The target was an EthD domain-containing protein.

Target sequence: MDSNEQPSRLLAYTIYVYRKPDMDEQSHHHHLEYVNSPIITVLLKKYGAVSYSVTHNDSTSKAAFKRLFPDAPETMMLDYDSVISMIVPNIECIEKMREDPDFMNKFIPDHFNFADMSRSKCSVGWVENYNFLKGT

Starting antibody Fv, with heavy (HC) and light (LC) chains each numbered sequentially: VH: EVQLVQSGAEVKKPGASVKVSCKASGYTETDLQFHWVRQAPGQGLEWIGGIIPDYGEAFYRRKFQGRVTMTADTSTSTVYMELSSLRSEDTAVYYCARNKKFRFYLAYWGQGTLVTVSS VL: DVQVTQSPSSLSASVGDRVTITCRSSESISFFFFGNLLSWYLHKPGKAPQLLIYEASKRHSGVPDRFSGSGSGTDFTLTISSLQPEDFATYYCQQVHGLFWTFGQGTKVEIK

The predicted pose of the binder on its target:
């Protein structure tokens, strides 16, 4: 299928996360993996989301980047600790998910356990996806 | 329509405990949040804590941790707040309140329960 | 616990005056899926608090349009454009941070 067929547009909802003050890198990763992501992935599956991913910009990945590109200016590197990406088929998916009790009672409150909400940001955009893996 | 009806006024001595009830009429959902808020004479509103009956989770302001217990009986649509080791400064009107479904505000309030702590 | 501070603690005003009350949270209470988790209540002696504004700027059903709310992040304002006799009361902001639903200390609006 190519872009000329005008398929339903997918929407990416992206959260750029700074970890909570006094929280170390490993604790942040652990909380996302074992607490926050299990909550939201249940909700995302229930309401028909396409995919969910978390990118961890930890000391290991930063060191690997410096090794590959030693001359890259640090000012070109974003400094958020993790990126949460949710791809949904439409805005209605998000609207329905917001009305689930677990969203209000579990997902929303949990953010204050791992994220600095004063610094964290979000973006919303239409997705153009190029998938090169077999079995998609 | 949701209505919250609280138990009647209480007079207690210092060191005692008080348990205030809040019965929800029209209450059919156990995954909504119930909160307790008090107002001492001449003071502002003070949030004490809350409970989500279906989750069995109660959460308290740090000031009250160790002295307050909130419970729910879903079979009777009733939530409870128990405050122990009472002091004269605990004299207040105690309100129960419930959030609006899908919203982060307290839409339904009980009539209030006066608790008087005097020696 | 995240603190919320309300200002002023009291004010004197006449019918017809514009009144402005501010509320500041020690941490951001803006949330991506719900906007600003801040509400304003009116409270009169002997009555339960009444909701005026939710999500910082949305008027609750039946609330007169002289009441308006604004702000985001940590700083929020309630404005009464033309004070009426029934508006002499104590006003509270209320924030949500995680599981904690805390009130400002209140602003008493009195007759000048």
């Amino acid at each position: 299928m190519d872009s000329n067929e005008q398929p339903s547009r997918l929407l990416a909802y992206t959260i750029y996360v700074y970890r909570k003050p006094d929280m170390d890198e490993q604790s942040h990763h652990h909380h996302l993996e074992y607490v926050n992501s299990p909550i939201i992935t249940v909700l995302l599956k229930k309401y028909g989301a396409v995919s969910y991913s978390v990118t961890h910009n930890d000391s290991t990945s930063k060191a690997a980047f410096k090794r590959l590109f030693p001359d890259a200016p640090e000012t070109m590197m974003l400094d958020y600790d993790s990126v949460i990406s949710m791809i949904v088929p439409n805005i209605e998916c998000i609207e329905k998910m917001r009305e689930d009790p677990d969203f209000m009672n579990k997902f929303i409150p949990d953010h204050f356990n791992f994220a600095d909400m004063s610094r964290s940001k979000c973006s919303v955009g239409w997705v153009e996806n190029y998938n090169f893996l077999k079995g998609t | 329509e949701v209505q919250l009806v609280q138990s009647g006024a209480e007079v207690k001595k210092p060191g005692a405990s008080v348990k205030v009830s809040c019965k929800a009429s029209g209450y059919t959902e156990t995954d909504l949040q119930f909160h307790w808020v008090r107002q001492a004479p001449g003071q502002g509103l003070e949030w004490i804590g809350g409970i989500i009956p279906d989750y069995g989770e109660a959460f308290y302001r740090r000031k009250f941790q160790g002295r307050v217990t909130m419970t729910a009986d879903t079979s009777t649509s009733t939530v409870y707040m128990e405050l122990s080791s009472l002091r004269s400064e605990d004299t207040a009107v105690y309100y129960c309140a419930r959030n609006k479904k899908f919203r982060f505000y307290l839409a339904y309030w009980g009539q209030g329960t006066l608790v008087t702590v005097s020696s | 616990d995240v603190q919320v501070t309300q200002s002023p603690s009291s004010l004197s005003a006449s019918v017809g005056d514009r009144v402005t009350i501010t509320c500041r949270s020690s941490e951001s209470i803006s949330f991506f899926f719900f906007g600003n988790l801040l509400s304003w209540y009116l409270h009169k002696p002997g009555k339960a608090p009444q909701l005026l504004i939710y999500e910082a700027s949305k008027r609750h059903s039946g609330v007169p349009d002289r009441f308006s709310g604004s702000g985001s992040g940590t700083d929020f304002t309630l404005t009464i454009s033309s004070l009426q006799p029934e508006d002499f009361a104590t006003y509270y902001c209320q924030q949500v941070h995680g599981l904690f639903w805390t009130f400002g200390q209140g602003t008493k609006v009195e007759i000048k």

All structures and binding effects described here were predicted by computation, and none was measured.

The first step was HC L32S + LC F31G. HC Leu32 had no stable contact with the target, while LC Phe31, in CDR-L1, lay against target Ile108, His111 and Met117. Predicted affinity went down, and the starting design remained the template. The variant could not be placed reliably on the target. Stripping a side chain from that largely hydrophobic patch was a plausible cause, although the HC replacement may have contributed.

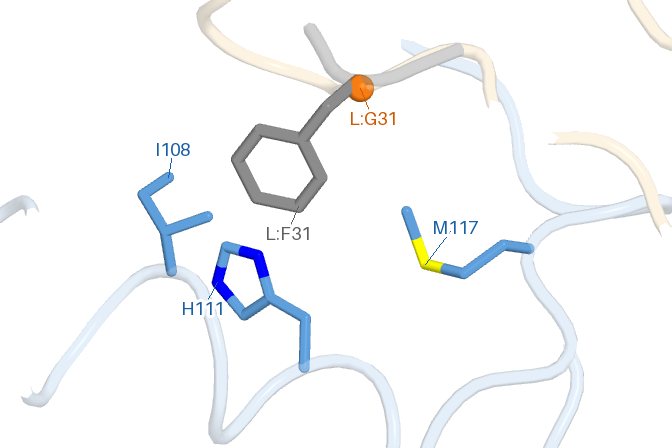
LC F31G beside target Ile108, His111 and Met117, with the old side chain gray, the new residue orange and the target's residues blue. Only one of the repeated predictions is pictured each time, with dashes for its possible hydrogen bonds; the text goes by what most predictions agree on, which may be fewer bonds.

Next came HC Y55D + HC F102G. In CDR-H2, Tyr55 hydrogen-bonded to target Asp102 and touched Asn105 and Lys106; in CDR-H3, Phe102 rested on target Glu99. Scoring suggested better binding, and both replacements entered the template. HC Asp55 had no steady partner and HC Gly102 only grazed the target, but LC Glu55 gained a salt bridge to target Arg98, and LC Ser28 reached target Met117. Shedding bulky rings from a polar surface may have let the LC settle better, though neither replacement was tested alone.

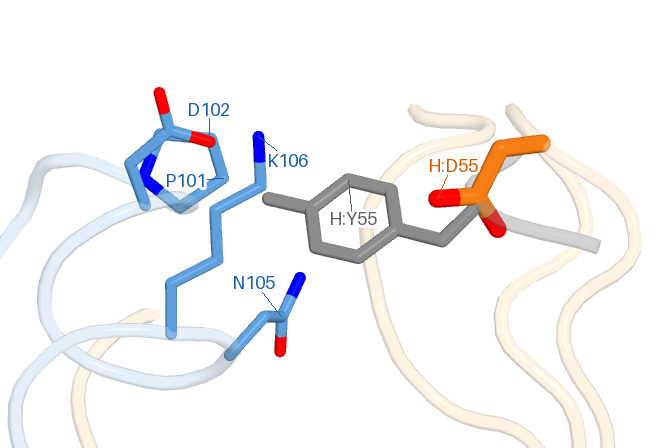
HC Y55D with target Pro101, Asp102, Asn105 and Lys106.

LC F32M + LC H97D changed Phe32, which sat among target Ile15, Met117, Ser120, Lys121 and Cys122, and CDR-L3 His97, which met target Phe112. The modelled complex formed far less readily, so the pair was dropped. LC Met32 shifted toward target Tyr13 and Met86, LC Asp97 stayed on target Phe112, and the new salt bridge disappeared. Losing the phenyl ring or putting a carboxylate against an aromatic residue could each have been costly.

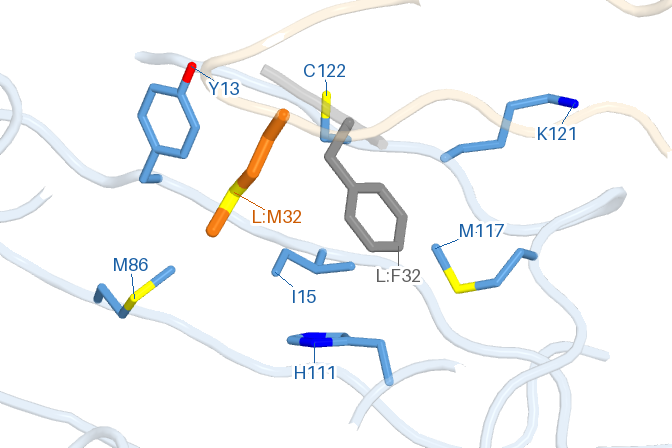
LC F32M amid target Tyr13, Ile15, Met86, Met117 and Cys122.

In HC F104Y + LC L37I, the original phenylalanine covered target Met104 and Ile108, and the leucine touched target Phe112. The pair was expected to leave binding about as it was, and the template stood. HC Tyr104 kept only target Met104, LC Ile37 made no lasting contact, and the salt bridge was lost. New contacts from LC Phe32 and LC Phe33 may have compensated.

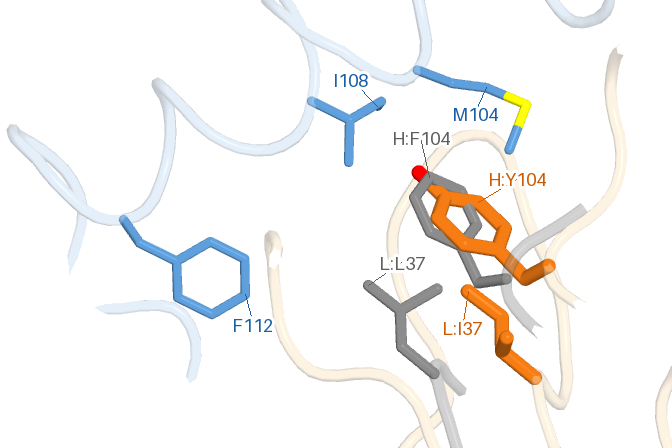
HC F104Y + LC L37I with target Met104, Ile108 and Phe112.

LC F31N + LC F32N replaced adjacent rings that together spanned target Ile15, Ile108, His111, Met117 and Ser120 through Cys122. Against the template, the variant lost heavily on predicted affinity and was discarded. No dependable binding geometry emerged. Small polar amides were probably poor substitutes on this greasy surface, since burying them costs hydrogen bonds to water.

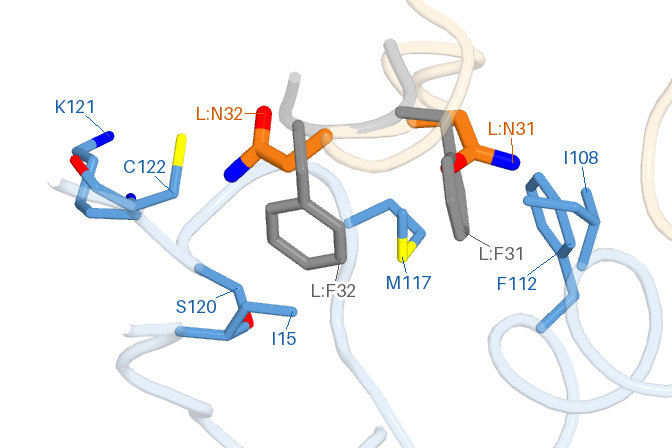
LC F31N + LC F32N, overlaid on the template's pose, near target Ile15, Ile108, Met117 and Cys122.

LC F32Y + LC L99F altered the ring lying between target Ile15 and Met117, along with a CDR-L3 leucine on target Pro109. Predicted affinity fell sharply, and neither replacement was kept. LC Tyr32 retained most of the old neighbours and LC Phe99 still met the proline, while LC Ser28 and LC Leu37 lost target Met117 and Phe112, respectively. These modest shifts hardly explained so large a drop; a poorly accommodated hydroxyl or extra bulk may have been responsible.

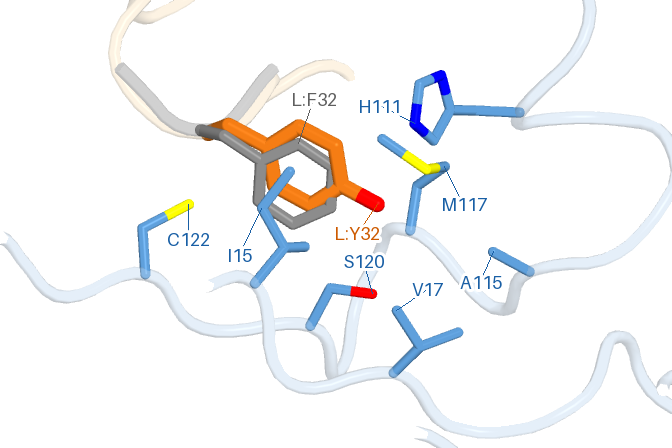
LC F32Y with target Ile15, Met117, Ser120 and Cys122.

LC F31I was a single replacement of the ring on target Ile108, His111 and Met117. Scoring pointed to better binding, and this variant became the template. LC Ile31 contacted target Ile108 and Phe112, LC Phe32 picked up target His111, and LC Phe33 added target Ile15 and Val124. A compact branched side chain apparently preserved hydrophobic contact while giving the neighbouring rings room to seat themselves.

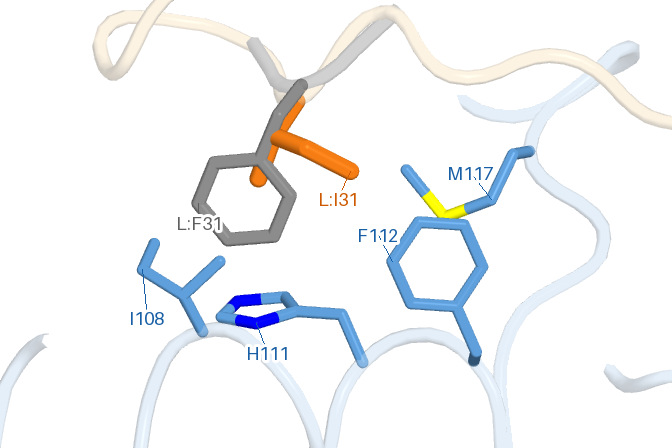
LC F31I with target Ile108, His111, Phe112 and Met117.

The next step, LC F32L, changed a ring that now touched target Ile15, His111, Met117 and Ser120 through Cys122. The complex was predicted to form less readily, so phenylalanine stayed. LC Leu32 reached only target Ile15 and Cys122, and LC Phe33 slipped off target Tyr13 and Ile15. Hydrophobicity alone seemed insufficient here, with the broad, flat ring needed to fill the site.

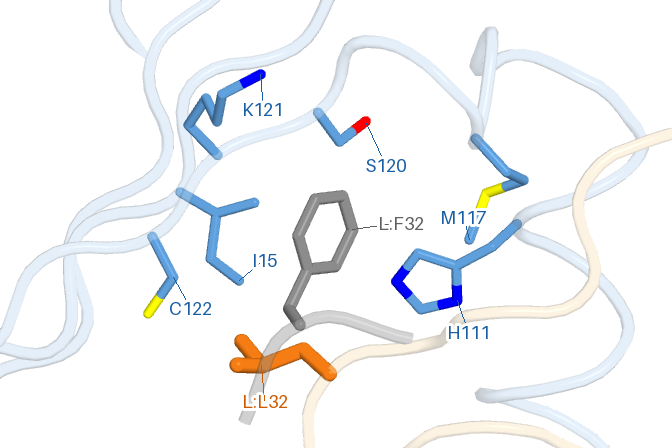
LC F32L among target Ile15, His111, Met117 and Cys122.

HC D31R reversed the charge of a CDR-H1 residue that leaned on target Pro101 and made a backbone hydrogen bond with target Asn105. Binding was expected to stay about the same, and the template was unchanged. HC Arg31 kept both contacts and added salt bridges to target Asp100 and Asp102, but also approached target Lys46. That repulsion, together with the cost of desolvating charges, may have cancelled the gain.

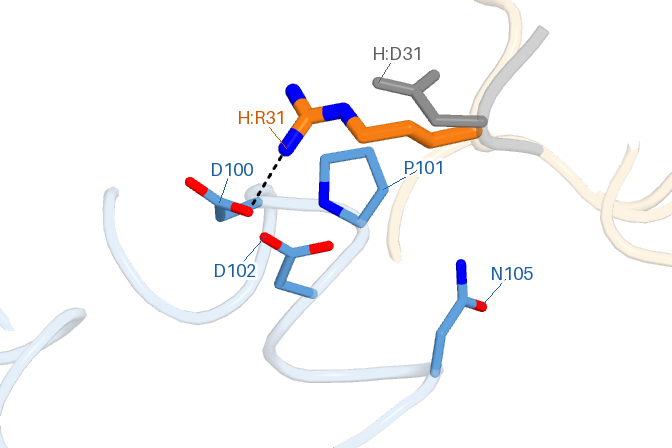
HC D31R with target Asp100, Pro101, Asp102 and Asn105.

HC D31M + LC E27Y changed the same aspartate and a CDR-L1 glutamate that just brushed target Lys20. The variant lost to the template by a wide margin in computed affinity and was set aside. HC Met31 preserved the aspartate's contacts, LC Tyr27 skimmed target Ser118, and LC Phe33 came away from target Cys122 and Ser123. Similar slippage had been tolerated in the previous step, so the contacts left this result unexplained.

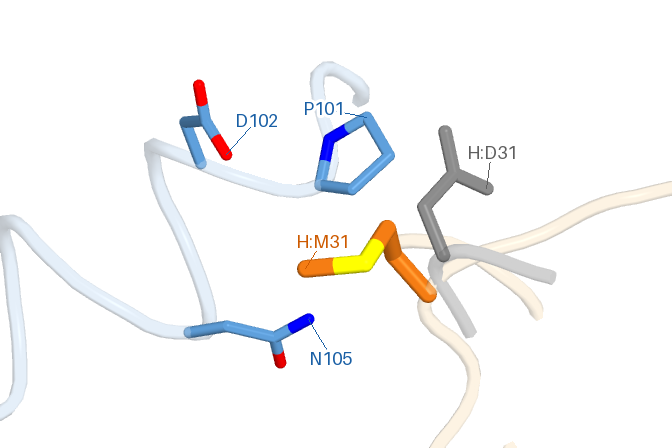
HC D31M with target Pro101, Asp102 and Asn105.

LC F32L + LC F34Y combined the earlier leucine replacement with a change at LC Phe34, which nestled against target Phe103, Phe107 and Ile108. Predicted affinity went down, and the template held. LC Leu32 again touched only target Ile15 and Cys122, while LC Tyr34 lost target Phe107. The leucine could have accounted for the decline by itself, leaving the hydroxyl's effect uncertain.

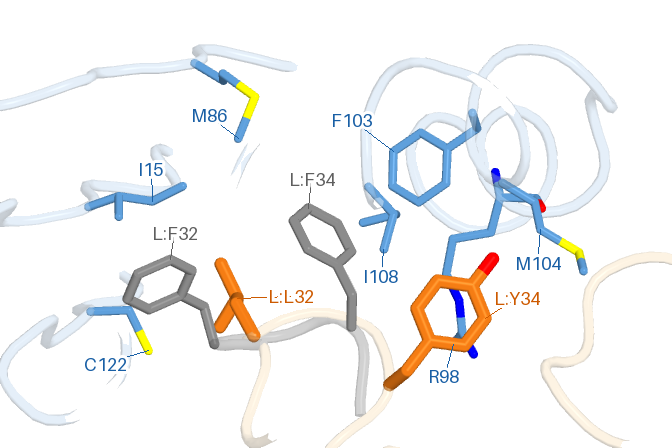
LC F32L + LC F34Y with target Ile15, Phe103, Ile108 and Cys122.

HC Y105A + LC H97Y involved a CDR-H3 tyrosine with no persistent target contact and the histidine on target Phe112. Scoring suggested poorer binding, and the pair was not carried forward. HC Ala105 likewise lacked a partner and LC Tyr97 kept target Phe112, but LC Phe33 lost target Ile15, Cys122 and Ser123. The effect may have been indirect, through weaker support for the loops or crowding by the larger ring.

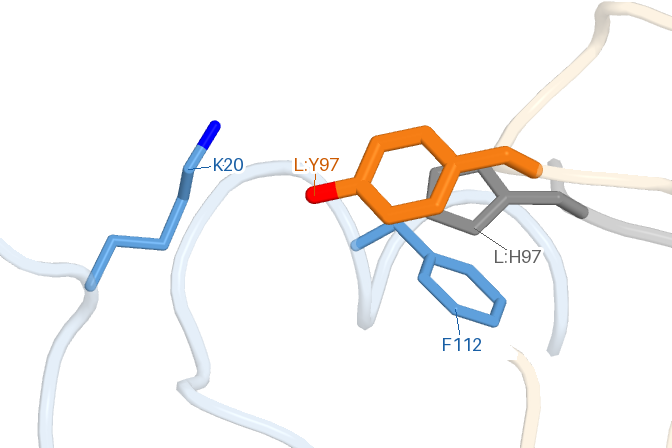
LC H97Y with target Lys20 and Phe112.

LC G98I put a side chain on a CDR-L3 glycine that lay at the edge of contact with target Pro109 and Phe112. The modelled complex formed much less readily, and glycine was retained. No convincing docked arrangement was found. Isoleucine may have been too large for the gap, or the loop may have needed backbone angles that favor glycine.

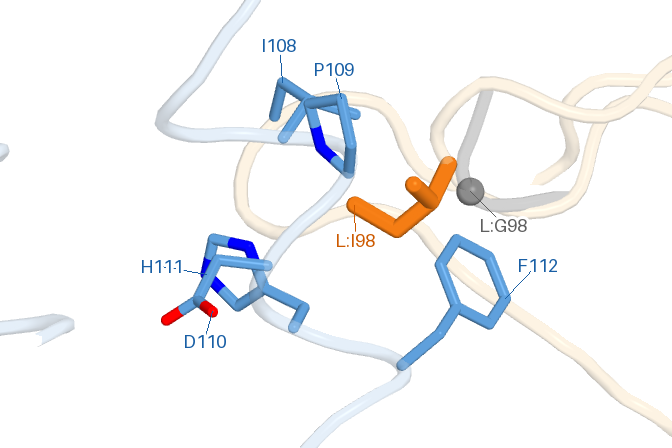
LC G98I, overlaid on the template's pose, beside target Ile108 through Phe112.

LC F33Y added a hydroxyl to the ring lying across the target's strands, on Tyr13 through Ile15 and Cys122 through Val124. It was expected to weaken binding and was not adopted. LC Tyr33 kept target Tyr13 but moved toward the target's helical Phe103, Phe107 and Ile108. The strand site probably had no good place for the hydroxyl, and a new salt bridge from HC Asp55 to target Lys106 did not make up the difference.

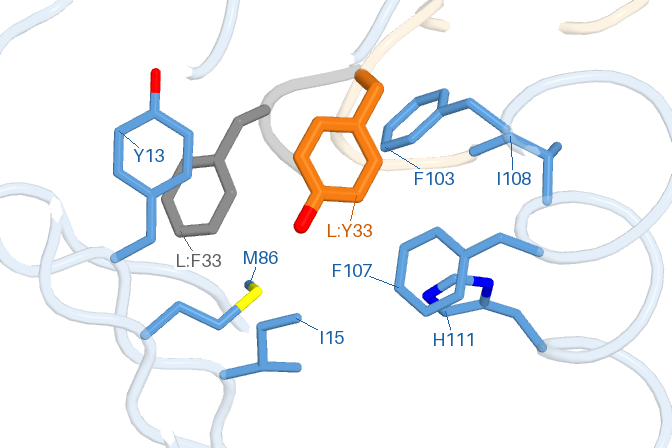
LC F33Y with target Tyr13, Ile15, Phe103, Phe107 and Ile108.

LC I29W enlarged a CDR-L1 residue in glancing contact with target Phe112. Against the template, the variant lost badly on predicted affinity and was rejected. LC Trp29 engaged target Phe112 and Met117, but LC Ser28 lost target Met117 and Ser118, and LC Phe32 lost target Cys122. The indole seemed to win its contacts by displacing the rest of the loop.

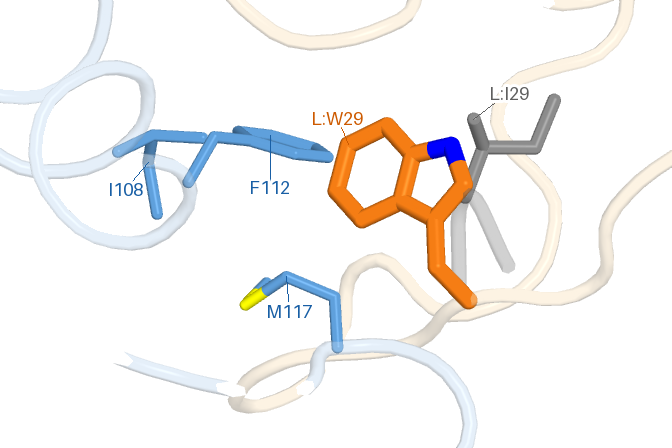
LC I29W with target Ile108, Phe112 and Met117.

The best design overall therefore carried HC Y55D + HC F102G + LC F31I. It was predicted to bind far better than the starting Fv, with moderate confidence in the modelled interface.

Final sequence: VH: EVQLVQSGAEVKKPGASVKVSCKASGYTETDLQFHWVRQAPGQGLEWIGGIIPDDGEAFYRRKFQGRVTMTADTSTSTVYMELSSLRSEDTAVYYCARNKKGRFYLAYWGQGTLVTVSS VL: DVQVTQSPSSLSASVGDRVTITCRSSESISIFFFGNLLSWYLHKPGKAPQLLIYEASKRHSGVPDRFSGSGSGTDFTLTISSLQPEDFATYYCQQVHGLFWTFGQGTKVEIK

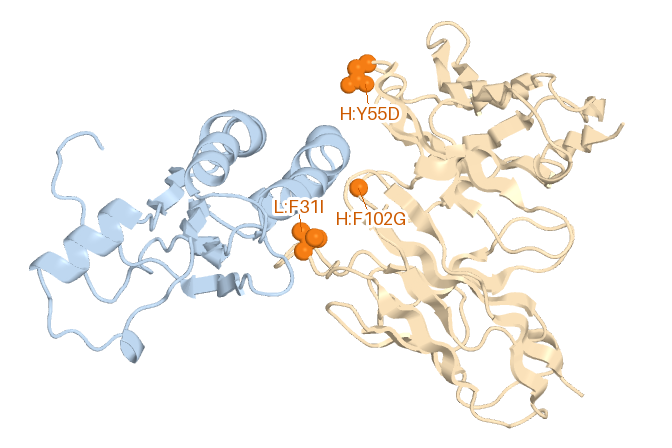
The final complex, with the target pale blue, the binder pale orange and the replacements HC Y55D + HC F102G + LC F31I as orange spheres.

The predictions favored a binder that laid a closely fitted, hydrophobic CDR-L1 across the target's strands and adjoining helical surface. That meant a compact aliphatic isoleucine at LC 31 against target Ile108 and Phe112, and plain phenyl rings at LC 32 and LC 33 around target Ile15 and Cys122, with LC Phe34 beside target Phe103 and Phe107. Around this core, HC Phe104 covered target Met104 and Ile108, HC Asp31 and HC Gln33 hydrogen-bonded to target Asn105, and LC Glu55 paired with target Arg98. Smaller residues at HC 55 and HC 102 were favored as a pair, whereas extra salt bridges from HC 31 brought no clear predicted benefit. The models argued against shrinking LC Phe32, making the central CDR-L1 side chains more polar, or adding bulk at LC Ile29 or LC Gly98.